Nanobody design against a Gilvibacter ribosomal subunit interface protein

A phenylalanine at the start of a helix marks this site on the ribosomal subunit interface protein from Gilvibacter, with several acidic loop residues around it. The binder was a 114-residue nanobody, numbered sequentially along its chain and not by an antibody scheme. All structures and binding effects described here were computed, and none has been tested experimentally.

Target sequence, possibly one domain of the protein: MRINYEYHDVASSEVLENFTQNKVQHILKRSDRITGVDVYFKVNDAQLARDRMTAGIRVELPGETLFAEAVNDEFQKSVAQATDELLVQLEKYKAKSANH

Starting nanobody: QVQLVESGGGLVQAEGSLRLSCLVSGDISGFILLGWYRQAPGKQREFVARIATETIIKYADSVRGRFTISKDNSKKTLYLQMGSLQPEDTAVYYCRLVFLGSYWGQGTQVTVSS

Predicted starting complex, target first:
């Protein structure tokens, strides 16, 4: 599945996209009903103590959109955290669908 | 490991100019954001300017119109051209490069006398 990447006032990165693709594969393996994935990256300009790397991930499903955003001192940590949150949301979605 | 070395700081009179340089030990074309921050005594480090591409550039309000950020990939160097300097611009200036996380230089002192 192709991931759509948005870079909010930052340059694109093939290395970051390759890392993110590998993490998102864990989500894609848990459902064959996913129709789209969007990822965005941004960097906070605030004071050093709040200088954070943001990754947001949106997953499109029939009848629902799942979303998670995480902020850490590295993009890898933010992508991993957002992925973990989405896995939890995906299991809830699947449970609701199974009860139908 | 990426190393960053700032230079070009010093003592300058108000209304003067300085150009800061940040030399990178590696290729800077792979970073998603390059920038300058500054820290005055007793204050938090604050944003000054950043560049992602030739058309994606941002400045703090306090320096817009006076400072210009640029980069030269062939020289592996990030620049900050500072004009119309004022005493409130006195600070240690740090370069920052973002790849997966941030890399920071050691800082260079800029002192603007009245």
């Amino acid at each position: 599945m192709r991931i759509n990447y948005e870079y909010h006032d930052v340059a694109s990165s093939e290395v970051l996209e390759n890392f993110t693709q590998n993490k998102v594969q864990h989500i894609l393996k848990r459902s064959d009903r996913i129709t789209g994935v969007d990822v965005y990256f941004k960097v906070n300009d605030a004071q050093l103590a709040r200088d954070r790397m943001t990754a947001g991930i949106r997953v499109e499903l029939p009848g629902e959109t799942l979303f998670a955003e995480a902020v850490n001192d590295e993009f890898q940590k933010s992508v991993a955290q957002a992925t973990d949150e989405l896995l939890v949301q995906l299991e809830k979605y699947k449970a609701k669908s199974a009860n139908h | 490991q990426v190393q960053l070395v700032e230079s070009g700081g010093g003592l300058v009179q108000a209304e003067g100019s300085l150009r800061l340089s940040c030399l990178v030990s590696g290729d800077i074309s792979g970073f998603i954001l390059l920038g300058w921050y500054r820290q005055a005594p007793g204050k938090q480090r604050e944003f000054v300017a950043r560049i992602a591409t030739e058309t994606i550039i941002k400045y703090a309000d306090s320096v817009r119109g006076r400072f210009t950020i640029s980069k030269d990939n062939s020289k592996k160097t990030l620049y900050l051209q500072m004009g119309s300097l004022q005493p409130e611009d006195t600070a240690v200036y740090y370069c920052r490069l973002v790849f997966l996380g941030s890399y920071w230089g050691q800082g260079t002192q800029v002192t603007v006398s009245s």

That phenylalanine, the target's Phe75, initially met both Ile32 of the binder's CDR1 loop and the backbone of Leu100 in CDR3. In CDR2, Arg50 and Lys58 formed salt bridges with the target's Asp45.

1. L100A/G101D, in CDR3, was predicted to diminish binding sharply relative to the starting design. Leu100 had rested against the target's Leu16 and Gln76, while Gly101 grazed its Met53, Asp73 and Glu74. The mutant could not be placed reliably. Lost hydrophobic bulk or a new negative charge beside acidic residues could have been responsible.

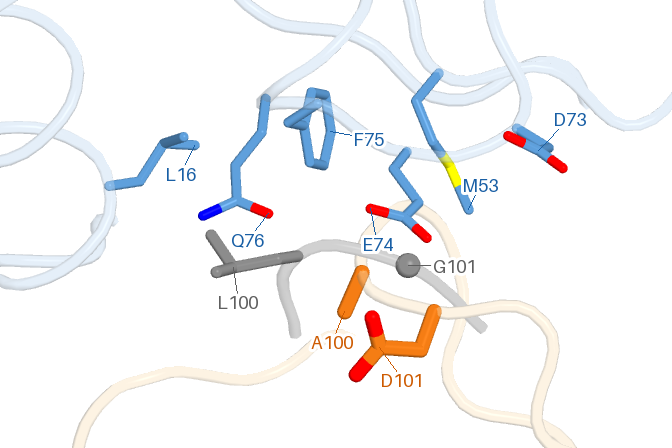
L100A/G101D near the target's Leu16, Asp73, Glu74 and Gln76, with old side chains gray, new ones orange and target residues blue. Only one of the repeated predictions is pictured each time, with dashes for its possible hydrogen bonds; only those that persist from model to model count as bonds in the text.

2. R50Y/I56A, in CDR2, came out far behind the starting design in the prediction, with no dependable binding position. Tyrosine could not reproduce Arg50's salt bridge to the target's Asp45, and alanine offered less surface than Ile56 had laid against its Asp9. Either loss may have mattered.

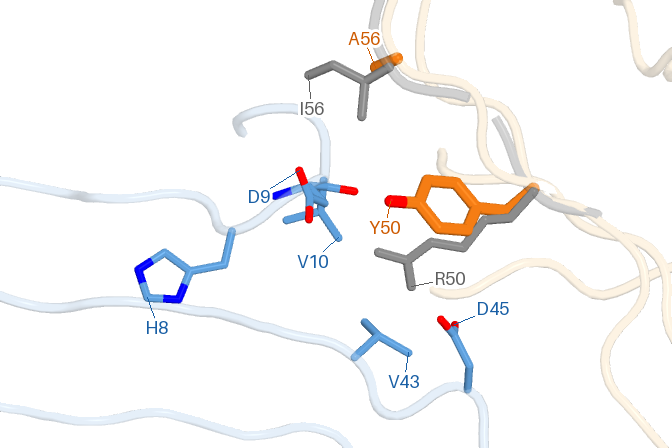
R50Y/I56A with the target's Asp9, Val43 and Asp45.

3. I32L/L100V/G101E fell well behind in the prediction too. Ile32 had touched the target's Val10, Ala11, Ser13 and Phe75, and Leu100 its Leu16 and Gln76. The swaps reshaped both hydrophobic side chains and again put an acid near the target's Glu74, but the uncertain model singled out no cause.

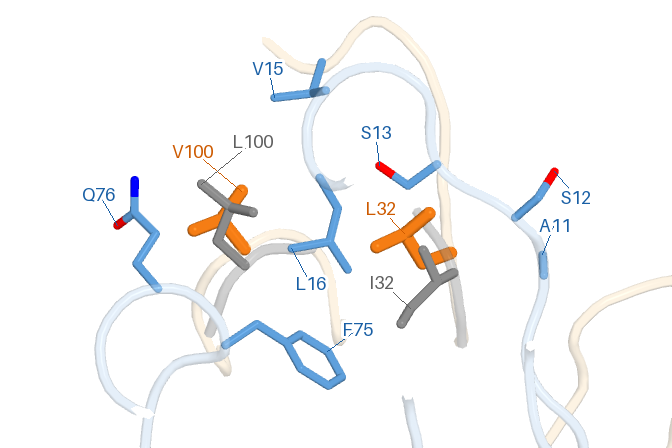
I32L/L100V beside the target's Ala11, Ser13, Leu16 and Phe75.

4. R96H/S102F, in CDR3, was predicted to diminish binding greatly and gave no trustworthy complex. A mostly neutral histidine would be a poor substitute in Arg96's salt bridge to the target's Asp51. Ser102 had only brushed the target's Met53, and phenylalanine may have needed more room. The starting sequence remained the best design so far.

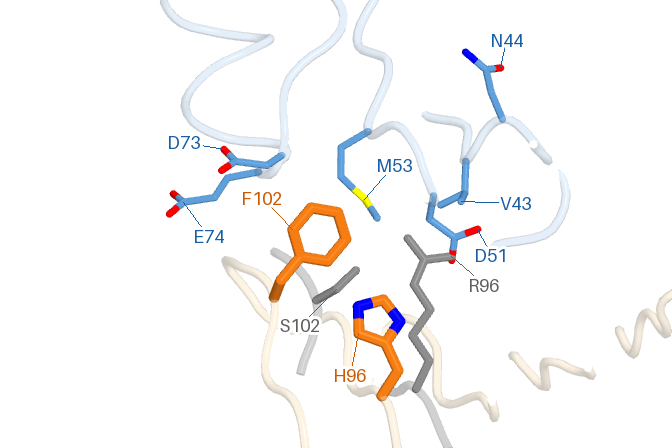
R96H/S102F with the target's Asp51, Met53 and Asp73.

5. G30E/F31Y/F99A, spanning CDR1 and CDR3, came out ahead in the prediction. Gly30 had made no lasting contact, whereas Glu30 hydrogen-bonded to the target's Ser13 and to the backbone of Glu14 and Val15. Those residues begin a helix, where exposed backbone NH groups suit a carboxylate. Tyr31 stayed peripheral, like Phe31, and Ala99 gave up Phe99's contact with the target's Val15.

The nanobody also shifted. Its Tyr37 gained a hydrogen bond to the target's Asp51, and its Arg96 one to the Asp73 backbone, while its Leu100 lost the backbone bond to Phe75. All three swaps were carried forward, their separate contributions unresolved.

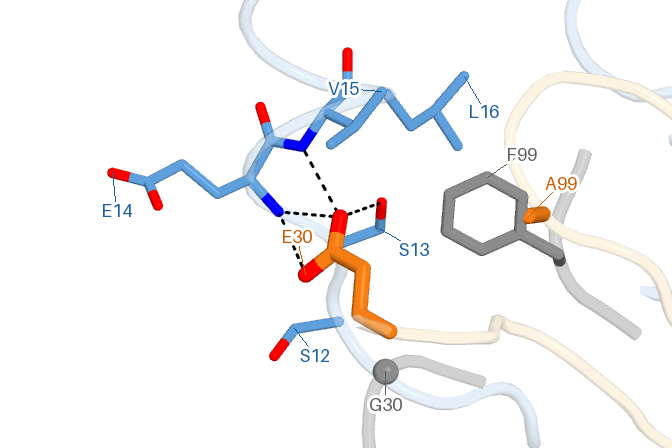
G30E/F99A near the target's Ser13, Glu14 and Val15.

6. I32L/L33P/R50Y was predicted to diminish binding steeply against the new best design so far. In CDR1, Ile32 had contacted the target's Val10, Ser13, Leu16 and Phe75, and Leu33 its Val43. Arg50 was now only skimming that valine, so a lost salt bridge was no ready explanation. Proline at 33 might have distorted the backbone, but no credible complex emerged to show it.

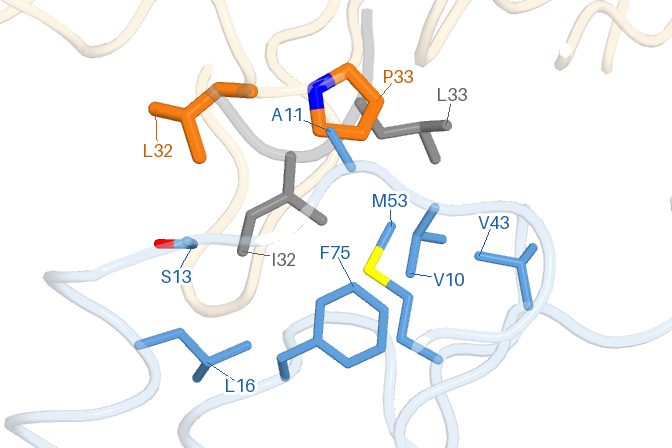
I32L/L33P with the target's Val10, Leu16, Val43 and Phe75.

7. I32V/G101Y was predicted to boost binding. The smaller Val32 lost the target's Leu16 but kept Val10, Ser13, Phe75 and the backbone bond to Ala11. Tyr101 lay against the target's Glu74 and Gln76, which glycine had hardly reached, plausibly adding surface without adding charge. New hydrogen bonds also joined the backbones of the binder's Leu100 and the target's Gln76, and linked the binder's Ser102 to the target's Asp73 backbone. Both swaps entered the best design so far.

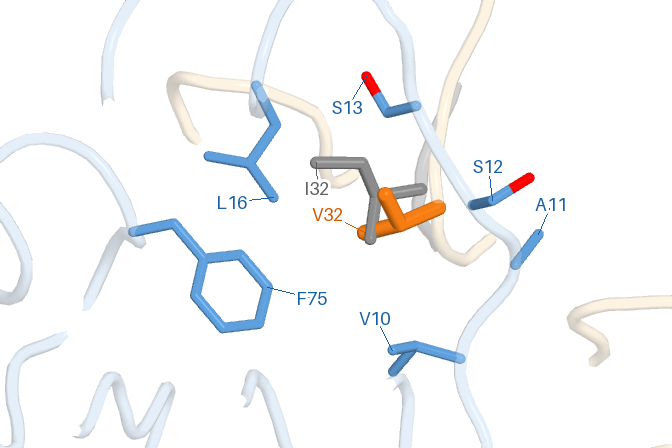
I32V beside the target's Val10, Ala11, Leu16 and Phe75.

8. V32P, alone in CDR1, came out ahead in the prediction and was kept. Proline retained the backbone hydrogen bond to the target's Ala11 but lost valine's close contacts with Val10, Ala11, Ser13 and Phe75. The contacts therefore did not explain the gain. Its ring may have stiffened the loop in a suitable shape.

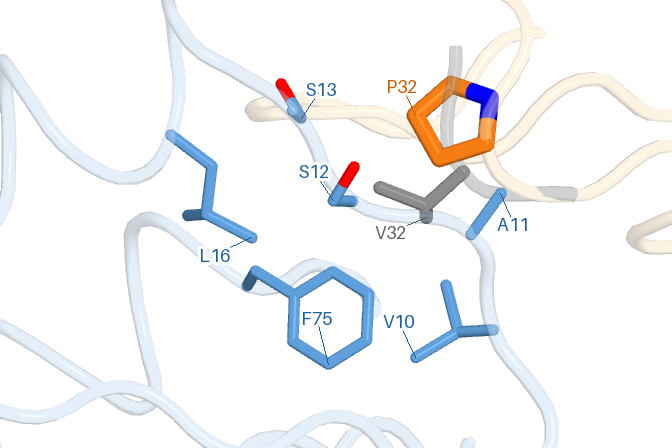
V32P with the target's Val10, Ala11, Ser13 and Phe75.

9. R50W/I56N left the mutant far behind the Pro32 design in the prediction, its placement unresolved. Arg50 had by then regained its salt bridge to the target's Asp45 and leaned on Val43, while Ile56 still met Asp9. Tryptophan removed the charge and asparagine the hydrophobic surface, and either could have been costly.

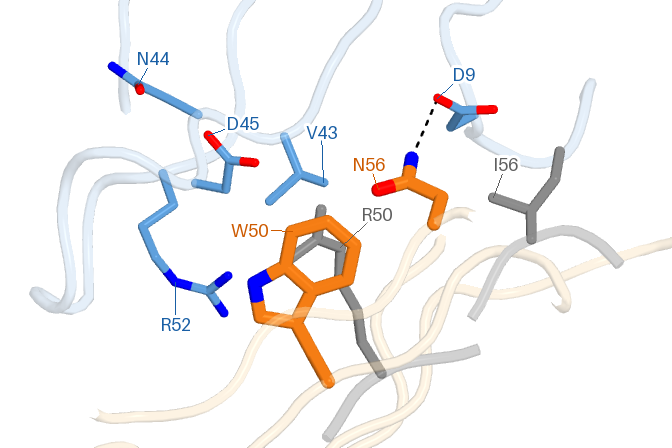
R50W/I56N with the target's Asp9, Val43 and Asp45.

10. S102R was predicted to diminish binding markedly. Ser102 had nestled against the target's Glu74, hydrogen-bonding to it and to the Asp73 backbone. Arginine might seem a natural partner for those acids, yet the model found no convincing fit. A short hydrogen-bonding side chain probably mattered more here than opposite charge.

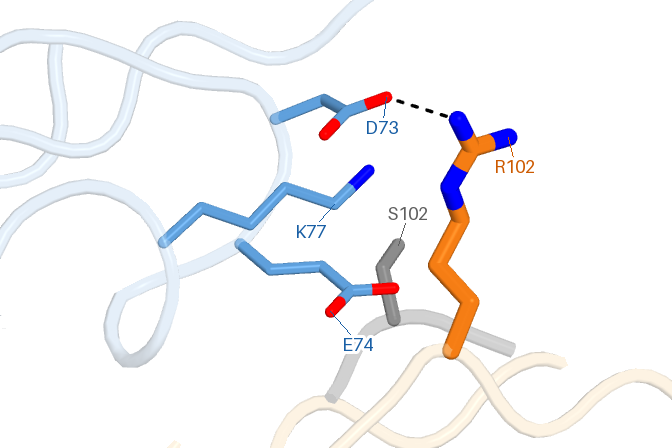
S102R near the target's Asp73, Glu74 and Lys77.

11. Y101G/S102D came out a long way behind in the prediction, without a settled binding position. Glycine removed the ring that had covered the target's Glu74 and Gln76. Aspartate replaced Ser102's hydroxyl with a negative charge beside the target's Asp73 and Glu74, where repulsion seemed likely.

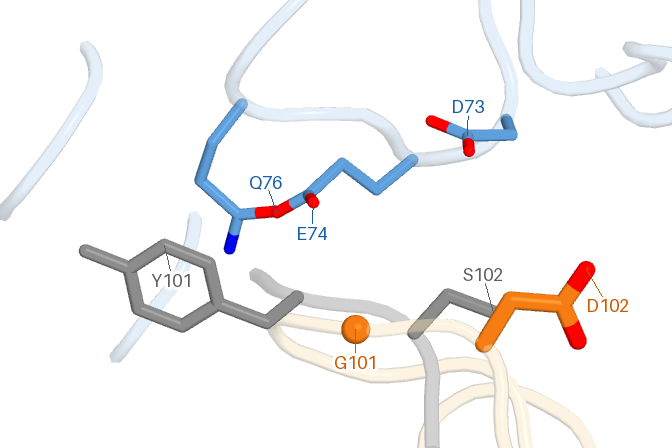
Y101G/S102D with the target's Asp73, Glu74 and Gln76.

12. K58R/R96P was predicted to diminish binding heavily. Lys58 had formed a salt bridge with the target's Asp45, which arginine could in principle preserve. Proline could not replace Arg96's hydrogen bond to the target's Asp73 backbone, making it the likelier culprit, though the model was too uncertain to confirm this.

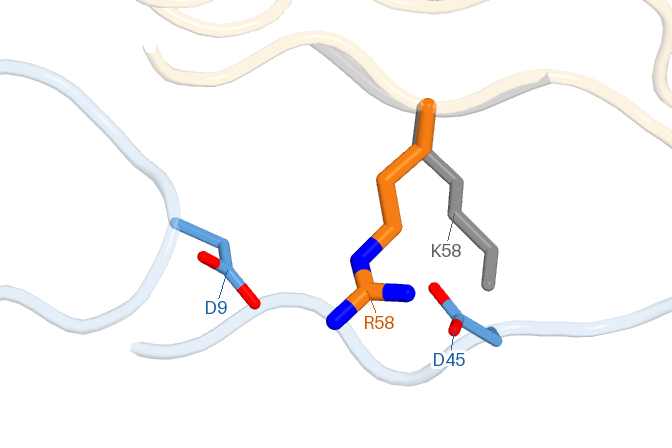
K58R beside the target's Asp9 and Asp45.

13. P32Q/L100F trailed badly in the prediction and yielded no reliable complex. Pro32 had held a backbone bond to the target's Ala11. Leu100 had fitted among the target's Val15, Phe19 and Gln76, with backbone bonds to Phe75 and Gln76. Glutamine may have loosened CDR1, or phenylalanine may have overfilled leucine's space.

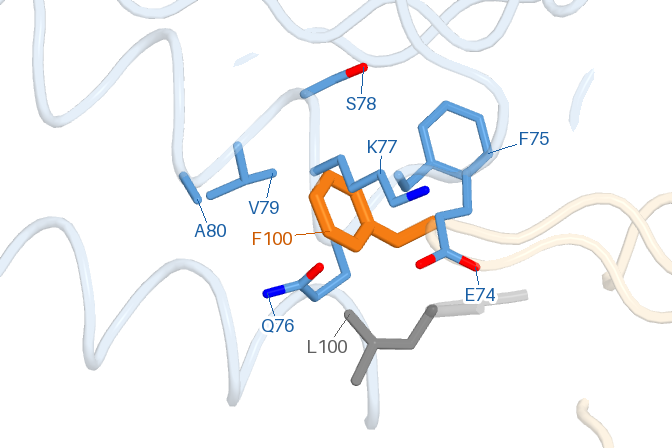
L100F near the target's Glu74, Phe75 and Gln76.

14. E30N was predicted to diminish binding substantially. Asn30 only grazed the target's Ser12 and Ser13, losing glutamate's hydrogen bonds to Ser13 and the backbone of Glu14 and Val15. Reach and negative charge at the helix start apparently outweighed any repulsion from the target's Glu14. This single swap supported a real role for Glu30 in the model.

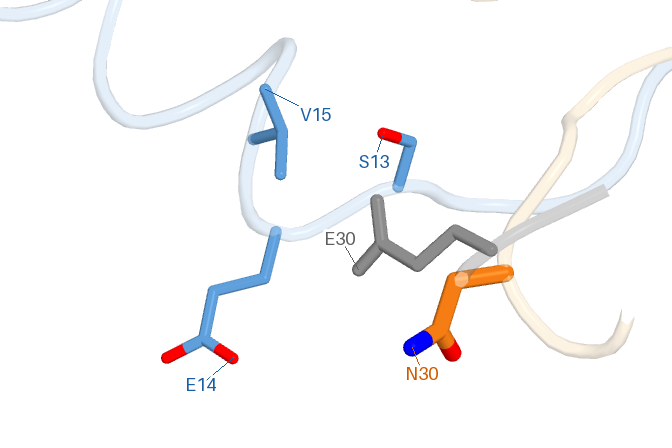
E30N with the target's Ser13, Glu14 and Val15.

15. A52L/Y101H came out far behind in the prediction. In CDR2, Leu52 added the target's Asp9 to alanine's contact with Val10. His101 kept tyrosine's contacts with the target's Glu74 and Gln76 and gained a hydrogen bond to Glu74. However, the binder's Glu30 lost its hydrogen bond to Ser13 and its packing against Ser13 and Glu14. The local gains may have come at the expense of that anchor.

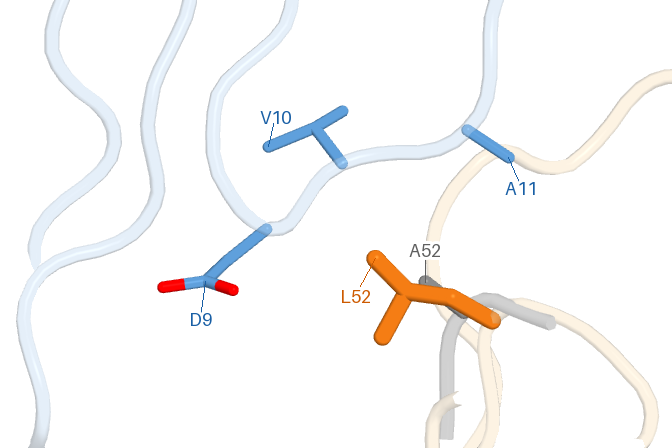
A52L beside the target's Asp9, Val10 and Ala11.

16. L100N was predicted to diminish binding severely, and the mutant could not be positioned with confidence. Asparagine is close to leucine in size, but its polar amide was probably ill suited to the hydrophobic surface of the target's Val15 and Phe19.

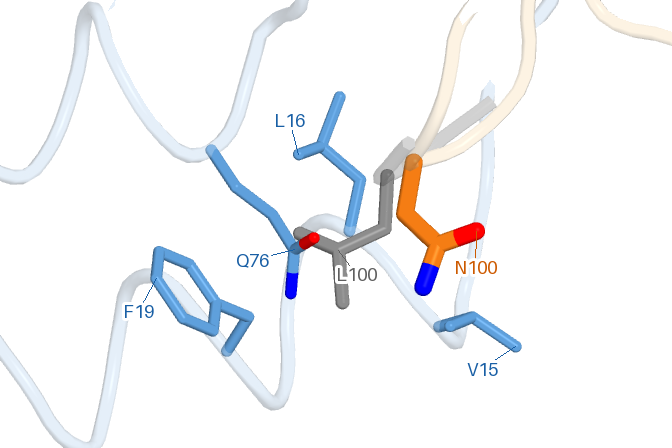
L100N with the target's Val15, Leu16, Phe19 and Gln76.

17. L100D also came out far behind in the prediction, with no dependable placement. Aspartate brought a charge to the position where leucine had met the target's Val15 and Phe19. Shedding water from a carboxylate there would likely be expensive.

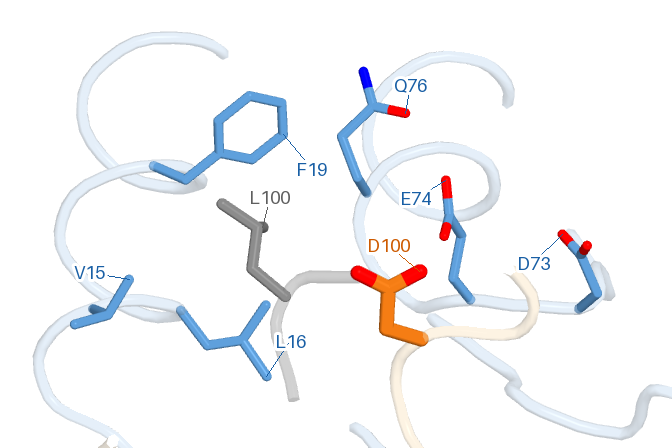
L100D with the target's Val15, Phe19, Glu74 and Gln76.

The best design overall was mutant 8, carrying G30E/F31Y/I32P/F99A/G101Y. It came out far ahead of the start in the prediction, with a confidently modeled interface.

Final nanobody: QVQLVESGGGLVQAEGSLRLSCLVSGDISEYPLLGWYRQAPGKQREFVARIATETIIKYADSVRGRFTISKDNSKKTLYLQMGSLQPEDTAVYYCRLVALYSYWGQGTQVTVSS

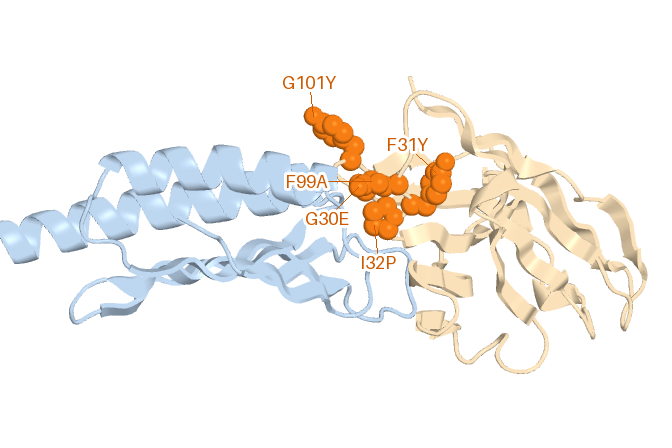
The final complex, with the target pale blue, the binder pale orange and side chains that differ from the start as orange spheres.

For this target, the predictions favored a binder with glutamate at 30 to cap the helix beginning at the target's Glu14, and proline at 32 beside its Ala11. In CDR3 they favored leucine at 100 against the target's Val15 and Phe19, with backbone bonds to Phe75 and Gln76, and a small serine at 102 against Asp73 and Glu74. Tyrosine at 101, positive side chains at 50 and 58 facing the target's Asp45, and arginine at 96 completed the interface, though none was tested alone.

The clearest things to avoid were asparagine or aspartate at binder position 100, asparagine at 30 and arginine at 102. Acids at 101 or 102 and aromatics at 50 were also disfavored in the predictions, but only ever alongside other swaps.